# Antibody Fv variants against a Lachnospiraceae transposase domain

The target was the transposase IS111A/IS1328/IS1533 N-terminal domain-containing protein from Lachnospiraceae.

Target sequence: MLMDNRSAYVNKLQGELHMAFPQYLGIFSKVTTNTSLTLLETYTSPDAFIEADKQEIVDVIKPTARFGLTYANNKYHAIIQAAHEAQAFGYIIDSNIRRIRLYISFIRKYDVKVQSKLTLLSHRK

Starting Fv, numbered sequentially along each chain: VH: EVQLVQSGAEVKKPGESLKISCKGSGYKFTDYWIGWVRQMPGKGLEWMGMISTDNSKTYYSEKFKVQVTISADKSISTAYLQWSSLKASDTAMYYCARILAFTSPIARYWGQGTLVTVSS VL: DIVMTQTPLSLSVTPGQPASISCRSSQSLLNIYGKNQLHWYLQKPGQSPQLLIYEASNRLSGVPDRFSGSGSGTDFTLKISRVEAEDVGVYYCMQSLPMIATFGQGTKVEIK

A model of the two together, with the target as the first chain:
């Protein structure tokens, strides 16, 4: 069903990251958090993270009232360290990037469908 | 530095075609979406749609879905907004914006705008 | 379509005084990730729009701390603690749920 399909793409995403960018795993509590998916679908590769504007990444992580700016800066540095380590291995190529983005797009399509159903139920009361 | 530079102002007649451009620089173009916003003279902002610059997937607001075509050429880091047949009601300022992500269409960087004037 | 309603549509403020702009949506803007998909933009005279606040309450880096956003679900507020001359322009709320954005009508802020 839709839930089974989402889980399959989450597994594929995790598998691809394990092979191509394993240092990214563990930076966020789940790779499927909105923050993590936003960063991965935007930058995806170690090179892109290193080249990115720090302030944009920090703004994506940007704290809720609970965590503060120190948390966002620490996560940023963890991501950049992970990217440098992955760069040293040189394994990520265009096909890995395309598959990661593809799997994220399917996860997002599922989540948009769920959101639309919740919106309709809310509107109907 | 991140910049979005739009093509220059256009003066057109009803029925003519038009393609305006938005060139991104200072960042990896394929990492971000490009969105388009219309502002009719003296009016507010209206979201038109957005495009993935990586795979050309597009989303249109319903109002604009059949009125315009949004496209991109990633080889030259450029997005386009296109009309096959302009109407006087298309007279407006058109902005492009760099969109952070599909589910978070947050626009931190904006083009300078392209004024399109359609009159007899 | 989600309807976004701003109040007031025009606001005249004495310099140094606070300002408050309300934005209401026809549906909840809380997404399945627990984030309110409501953002605030300022368009200064003759300029492109600029993002101030994203996801209801997060100030974009470089935005002065006199700007703050609050609210959840359907009711949201932008506050300017002390209005300055550079704050004049039109303020827009924008929803990004369900992935197709919609702007409010705008609130014109002027200095008395």

All structures and binding outcomes here were computed, and none was measured.

## Light-chain CDR1

Candidate 1 carried light-chain Leu30→Phe, where the leucine only grazed target Gln115. Swapping it in left a weaker predicted binder than the starting design, which remained the incumbent. The variant could not be placed reliably on the target, and so slight an original contact did not explain the loss.

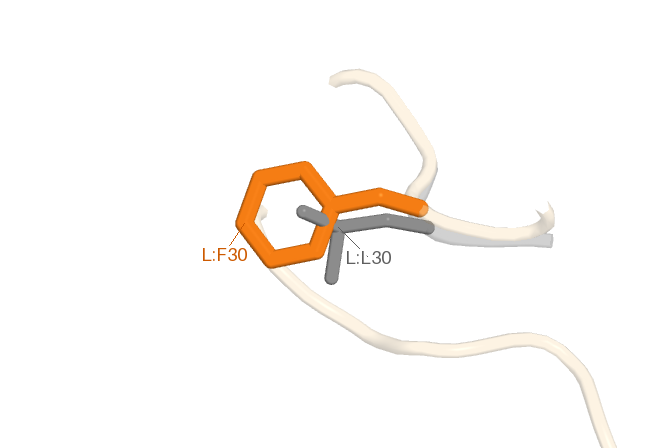
Light-chain Leu30→Phe, with the old side chain gray and the new one orange; target residues, blue elsewhere, were too distant to draw. The close-ups each come from a single predicted structure, whose polar contacts are dashed; only those that persist from model to model count as bonds in the text.

Candidate 2 carried light-chain Tyr33→Lys. The tyrosine lay against target Asn34 and Asp111 and hydrogen-bonded to target Arg108 and Asp111. With lysine, predicted engagement was severely impaired. No dependable pose emerged; lysine probably could not reproduce the ring's packing and paired hydrogen bonds.

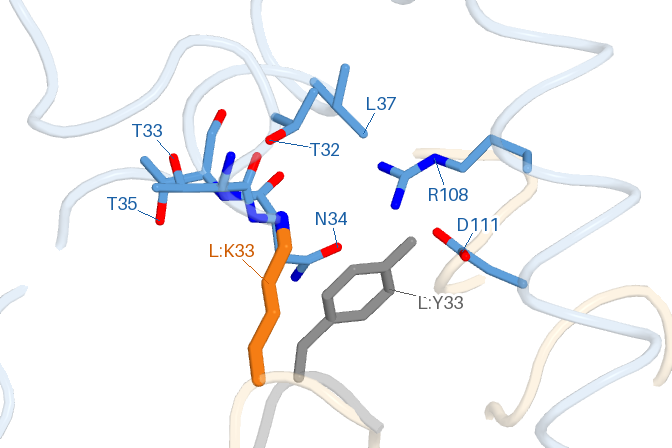
Light-chain Tyr33→Lys, overlaid on the earlier pose near target Asn34, Arg108 and Asp111.

## The heavy-chain loops and light-chain flanks

Candidate 3 carried heavy-chain Thr103→Ser, where the threonine touched and hydrogen-bonded to target Arg108. Against the incumbent, it roughly tied on predicted binding and was not kept. Serine retained both interactions and added a hydrogen bond to target Glu41, suggesting that the methyl group was dispensable.

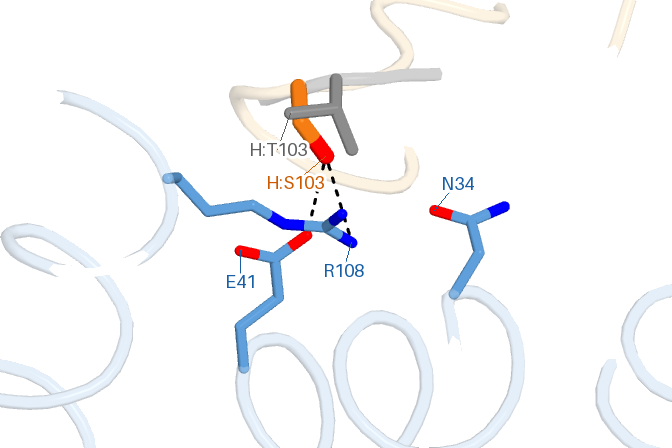
Heavy-chain Thr103→Ser with target Asn34, Glu41 and Arg108.

Candidate 4 carried heavy-chain Lys57→Glu in CDR2, where the lysine had no stable target partner. The replacement was expected to improve binding greatly, and this became the incumbent. Glutamate formed a salt bridge with target Lys109, while light-chain Leu60 lost contact with target Asp59. Turning a like charge into an opposite one probably explained the gain.

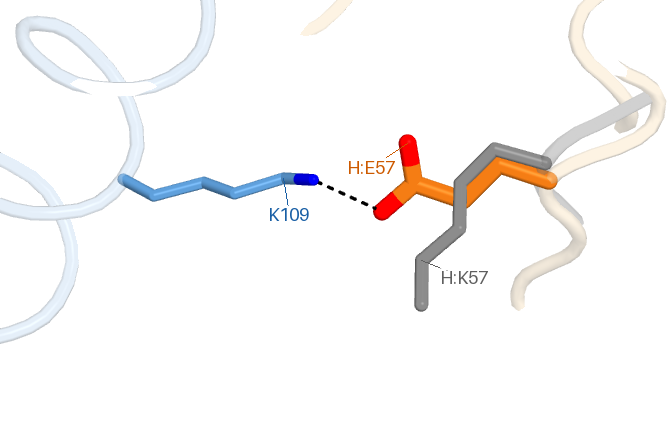
Heavy-chain Lys57→Glu with target Lys109.

Candidate 5 carried heavy-chain Asp31→Arg in CDR1. The aspartate touched target Thr42 and formed a salt bridge with target Arg101. Computed affinity held about steady, and the incumbent stayed. Arginine rested against target Thr42, Tyr43 and Ala48, while heavy-chain Tyr32 lost its hold on target Tyr43. The new packing may have offset the missing bridge.

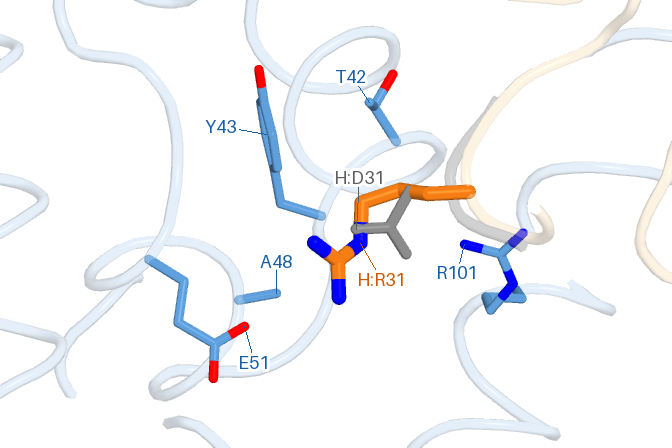
Heavy-chain Asp31→Arg with target Thr42, Tyr43, Ala48 and Arg101.

Candidate 6 combined heavy-chain Tyr32→Asp + light-chain Ser57→Gly + light-chain Ser61→Thr + light-chain Leu97→Asn. The tyrosine nestled against target Thr42, Tyr43 and Glu56, hydrogen-bonding to the latter two. On the light chain, Ser57 had no lasting contact, Ser61 hydrogen-bonded to target Gln55 and Asp59, and Leu97 brushed target Gln115. This variant was expected to bind far more weakly and was dropped. It gave no trustworthy pose. Trading a ring for an acid beside target Glu56 was a plausible cause, though not tested alone.

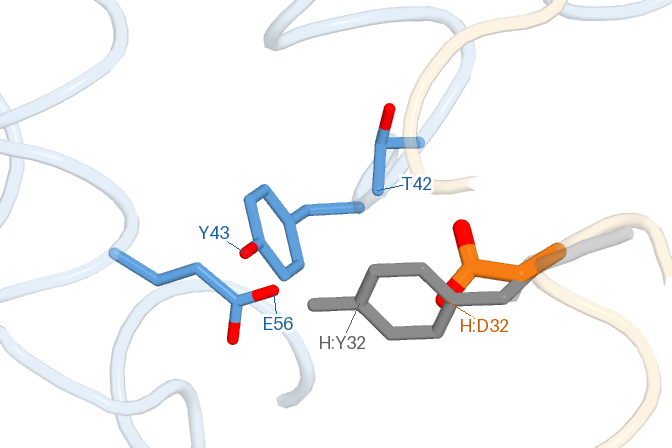
Heavy-chain Tyr32→Asp, overlaid on the earlier pose near target Thr42, Tyr43 and Glu56.

Candidate 7 carried heavy-chain Glu57→Asn, at the residue paired with target Lys109. The swap left a much weaker predicted binder, so glutamate stayed. Asparagine found no stable partner, suggesting that the negative charge itself mattered, beyond removal of the original lysine.

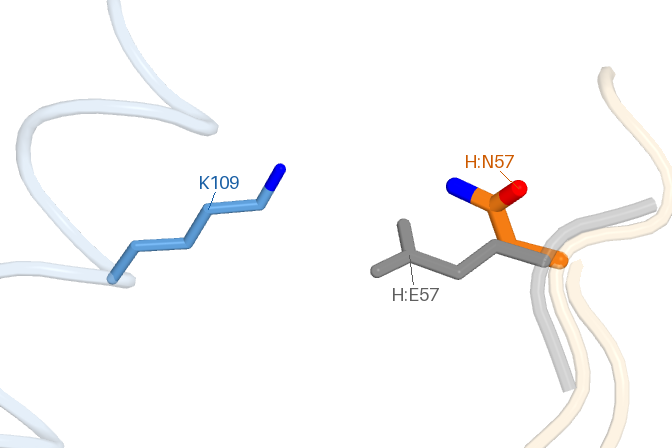
Heavy-chain Glu57→Asn with target Lys109.

Candidate 8 combined heavy-chain Tyr32→Leu + heavy-chain Arg98→Asn + light-chain Ile32→Asn + light-chain Asn58→Gln. The tyrosine and arginine held target Glu56 by a hydrogen bond and a salt bridge, respectively. The isoleucine lay against target Asp111 and Gln115, and the asparagine skimmed target Lys62, Pro63 and Thr64. With these replacements, modelled engagement was badly impaired, and none was kept. The pose was uncertain, but removing both partners of target Glu56 may have contributed.

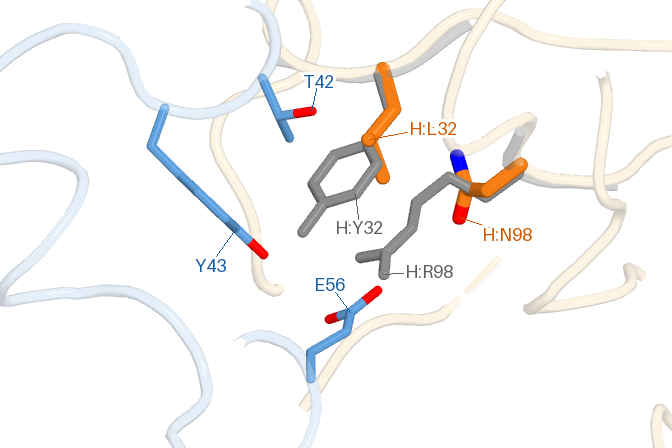
Heavy-chain Tyr32→Leu + Arg98→Asn, overlaid on the earlier pose near target Thr42, Tyr43 and Glu56.

## The CDR3 loops and their surroundings

Candidate 9 combined heavy-chain Ala101→Thr + light-chain Pro98→Leu. The alanine scarcely reached target Thr38, Glu41 and Thr42, and the proline sat against target Val112. The pair won on predicted binding and became the incumbent. Threonine hydrogen-bonded to target Glu41, leucine met target Gln115 and Ser116, and light-chain Met99 took up target Val112. Heavy-chain Leu100 exchanged packing against target Val60 for Thr42. The added hydroxyl, the longer nonpolar side chain or both could have helped.

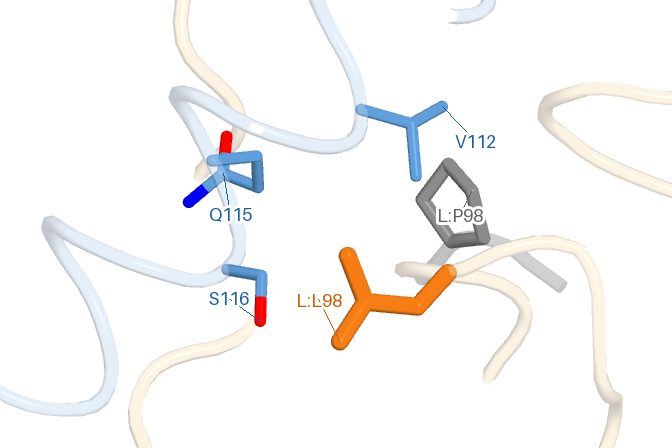
Light-chain Pro98→Leu with target Val112, Gln115 and Ser116.

Candidate 10 combined light-chain Leu30→Tyr + light-chain Tyr33→Asp. The leucine grazed target Gln115, while the tyrosine engaged target Asn34, Arg108 and Asp111. The pair was expected to weaken binding sharply and was dropped. No reliable pose was found. Both positions had been sensitive individually, and the new aspartate may also have repelled target Asp111.

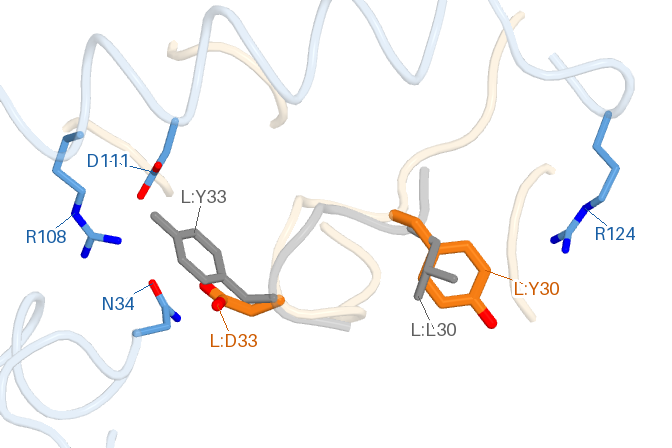
Light-chain Leu30→Tyr + Tyr33→Asp with target Asn34, Arg108, Asp111 and Arg124.

Candidate 11 combined heavy-chain Arg98→Asp + heavy-chain Phe102→Arg. The arginine paired with target Glu56, and the phenylalanine leaned on target Arg108 and Lys109. Computed affinity fell steeply, and the incumbent stood. Placement on the target was unresolved, but each replacement would have put like charges together, a likely penalty.

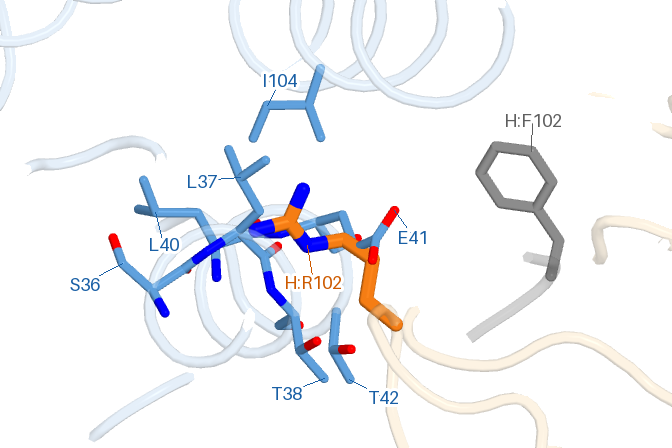
Heavy-chain Phe102→Arg, overlaid on the earlier pose near target Leu37, Thr38, Glu41 and Ile104.

Candidate 12 combined heavy-chain Thr103→Val + heavy-chain Tyr109→Lys + light-chain Lys35→Gly + light-chain Ser61→Thr. The old threonine contacted target Arg108 and Val112, the tyrosine brushed target Glu56, and the lysine skimmed target Asn34 and Pro63. The serine, in CDR2, hydrogen-bonded to target Gln55 and Asp59. This variant was expected to bind more tightly and became the incumbent.

Valine kept the packing, while the new lysine and glycine made no lasting contacts. Light-chain Thr61 retained serine's bonds and added a backbone hydrogen bond to target Asp59. Nearby, light-chain Arg59 and Leu60 regained target Lys62 and Asp59, although heavy-chain Arg108 lost its salt bridge to the latter. Better seating of light-chain CDR2 was plausible, but no replacement could be credited alone.

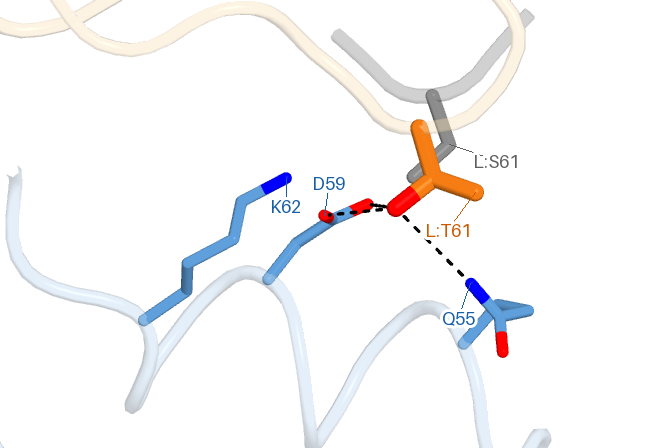
Light-chain Ser61→Thr with target Gln55, Asp59 and Lys62.

## Around target Arg101 and Arg108

Candidate 13 carried heavy-chain Thr30→Trp, where the threonine made a backbone hydrogen bond with target Arg101. The swap left an about equally good predicted binder and was not kept. Tryptophan hardly reached that arginine, but heavy-chain Lys28 gained a salt bridge to target Glu51, perhaps compensating.

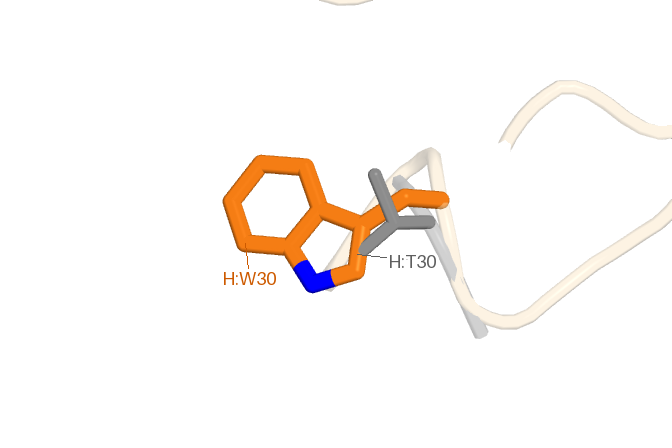
Heavy-chain Thr30→Trp, with no target residue near enough to draw.

Candidate 14 combined heavy-chain Asp31→Met + heavy-chain Val103→Gln + light-chain Tyr33→Arg + light-chain Tyr54→Lys. The aspartate paired with target Arg101, and the valine touched target Arg108 and Val112. Light-chain Tyr33 linked target Arg108 and Asp111, while framework Tyr54 lay against target Asp59 and hydrogen-bonded to its backbone. With these replacements, predicted engagement was heavily impaired, and all were dropped.

Methionine packed against target Thr42, Tyr43 and Arg101, but the salt bridges to that arginine from heavy-chain positions 31 and 54 vanished. Glutamine hydrogen-bonded to target Arg108, and lysine kept only the backbone bond. Light-chain Arg33 paired with target Asp111 but approached target Arg6. Lost ring packing and poorer charge matching probably outweighed the new contacts.

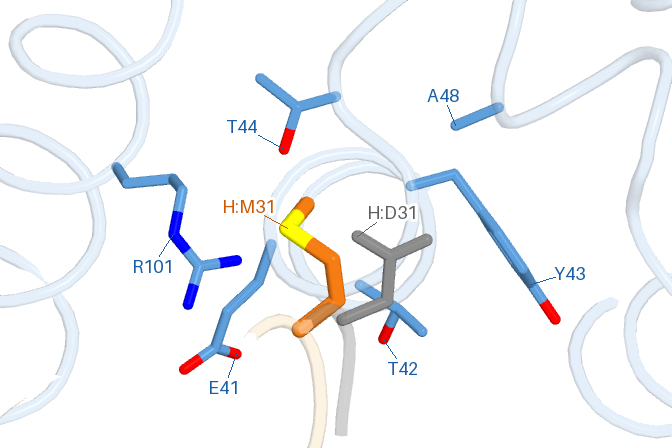
Heavy-chain Asp31→Met with target Thr42, Tyr43 and Arg101.

Candidate 15 carried heavy-chain Val103→Ser, where the valine rested on target Arg108 and Val112. It roughly tied with the incumbent on modelled binding, and valine stayed. Serine kept only the arginine contact, while heavy-chain Phe102 gained target Ser105. The position again appeared tolerant of small side chains.

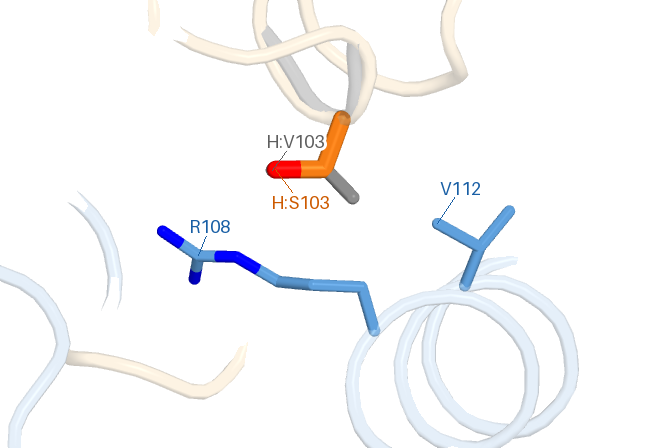
Heavy-chain Val103→Ser with target Arg108 and Val112.

Candidate 16 combined heavy-chain Tyr32→Phe + heavy-chain Thr101→Ser + light-chain Tyr33→Leu + light-chain Asn58→Ile. The heavy-chain tyrosine hydrogen-bonded to target Tyr43 and Glu56, the threonine to target Glu41, and the light-chain tyrosine to target Arg108 and Asp111. The asparagine grazed target Lys62 and Pro63. The set was expected to weaken binding and was not kept. Serine preserved its bond, and isoleucine met target Lys62. Phenylalanine and leucine retained some packing but none of the tyrosines' hydrogen bonds, a likely source of the loss.

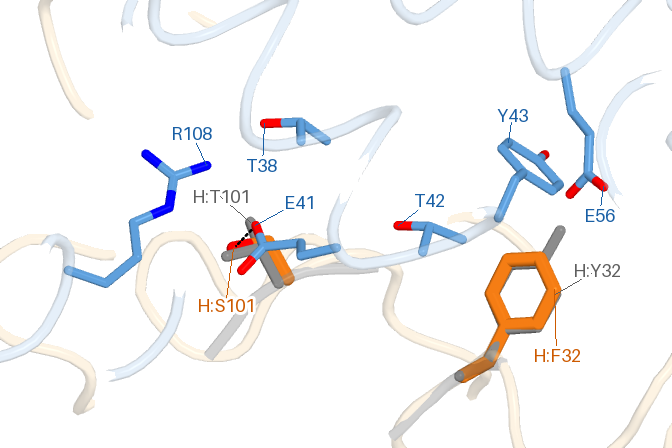
Heavy-chain Tyr32→Phe + Thr101→Ser with target Glu41, Thr42, Tyr43 and Glu56.

## The whole interface

Candidate 12 was the best overall, with a confidently modelled interface and far better predicted binding than the start. It carried heavy-chain Lys57→Glu + Ala101→Thr + Thr103→Val + Tyr109→Lys and light-chain Lys35→Gly + Ser61→Thr + Pro98→Leu.

Final sequence: VH: EVQLVQSGAEVKKPGESLKISCKGSGYKFTDYWIGWVRQMPGKGLEWMGMISTDNSETYYSEKFKVQVTISADKSISTAYLQWSSLKASDTAMYYCARILTFVSPIARKWGQGTLVTVSS VL: DIVMTQTPLSLSVTPGQPASISCRSSQSLLNIYGGNQLHWYLQKPGQSPQLLIYEASNRLTGVPDRFSGSGSGTDFTLKISRVEAEDVGVYYCMQSLLMIATFGQGTKVEIK

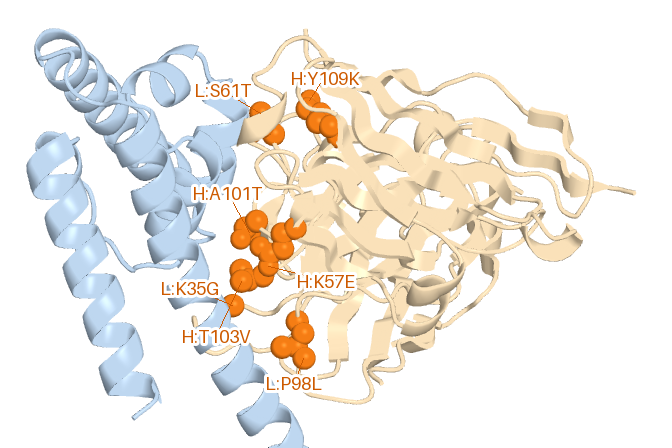
The final complex, with the target pale blue, the binder pale orange and side chains differing from the start as orange spheres.

The predictions most clearly favored glutamate at heavy-chain 57, facing target Lys109, and tyrosine at light-chain 33, linking target Arg108 and Asp111. Grouped replacements gave less direct support for keeping heavy-chain Tyr32 and Arg98 at target Glu56, and the ring of heavy-chain Phe102 against target Arg108 and Lys109. With the same caveat, they favored a small hydroxyl side chain at heavy-chain 101 for target Glu41, leucine at light-chain 98 for target Gln115 and Ser116, and threonine at light-chain 61 for target Gln55 and Asp59.

Heavy-chain positions 30, 31 and 103 tolerated the single replacements tried. The predictions disfavored aromatic bulk at light-chain 30, loss of the hydrogen-bonding tyrosines, and like charges facing target Lys109, Glu56 or Asp111.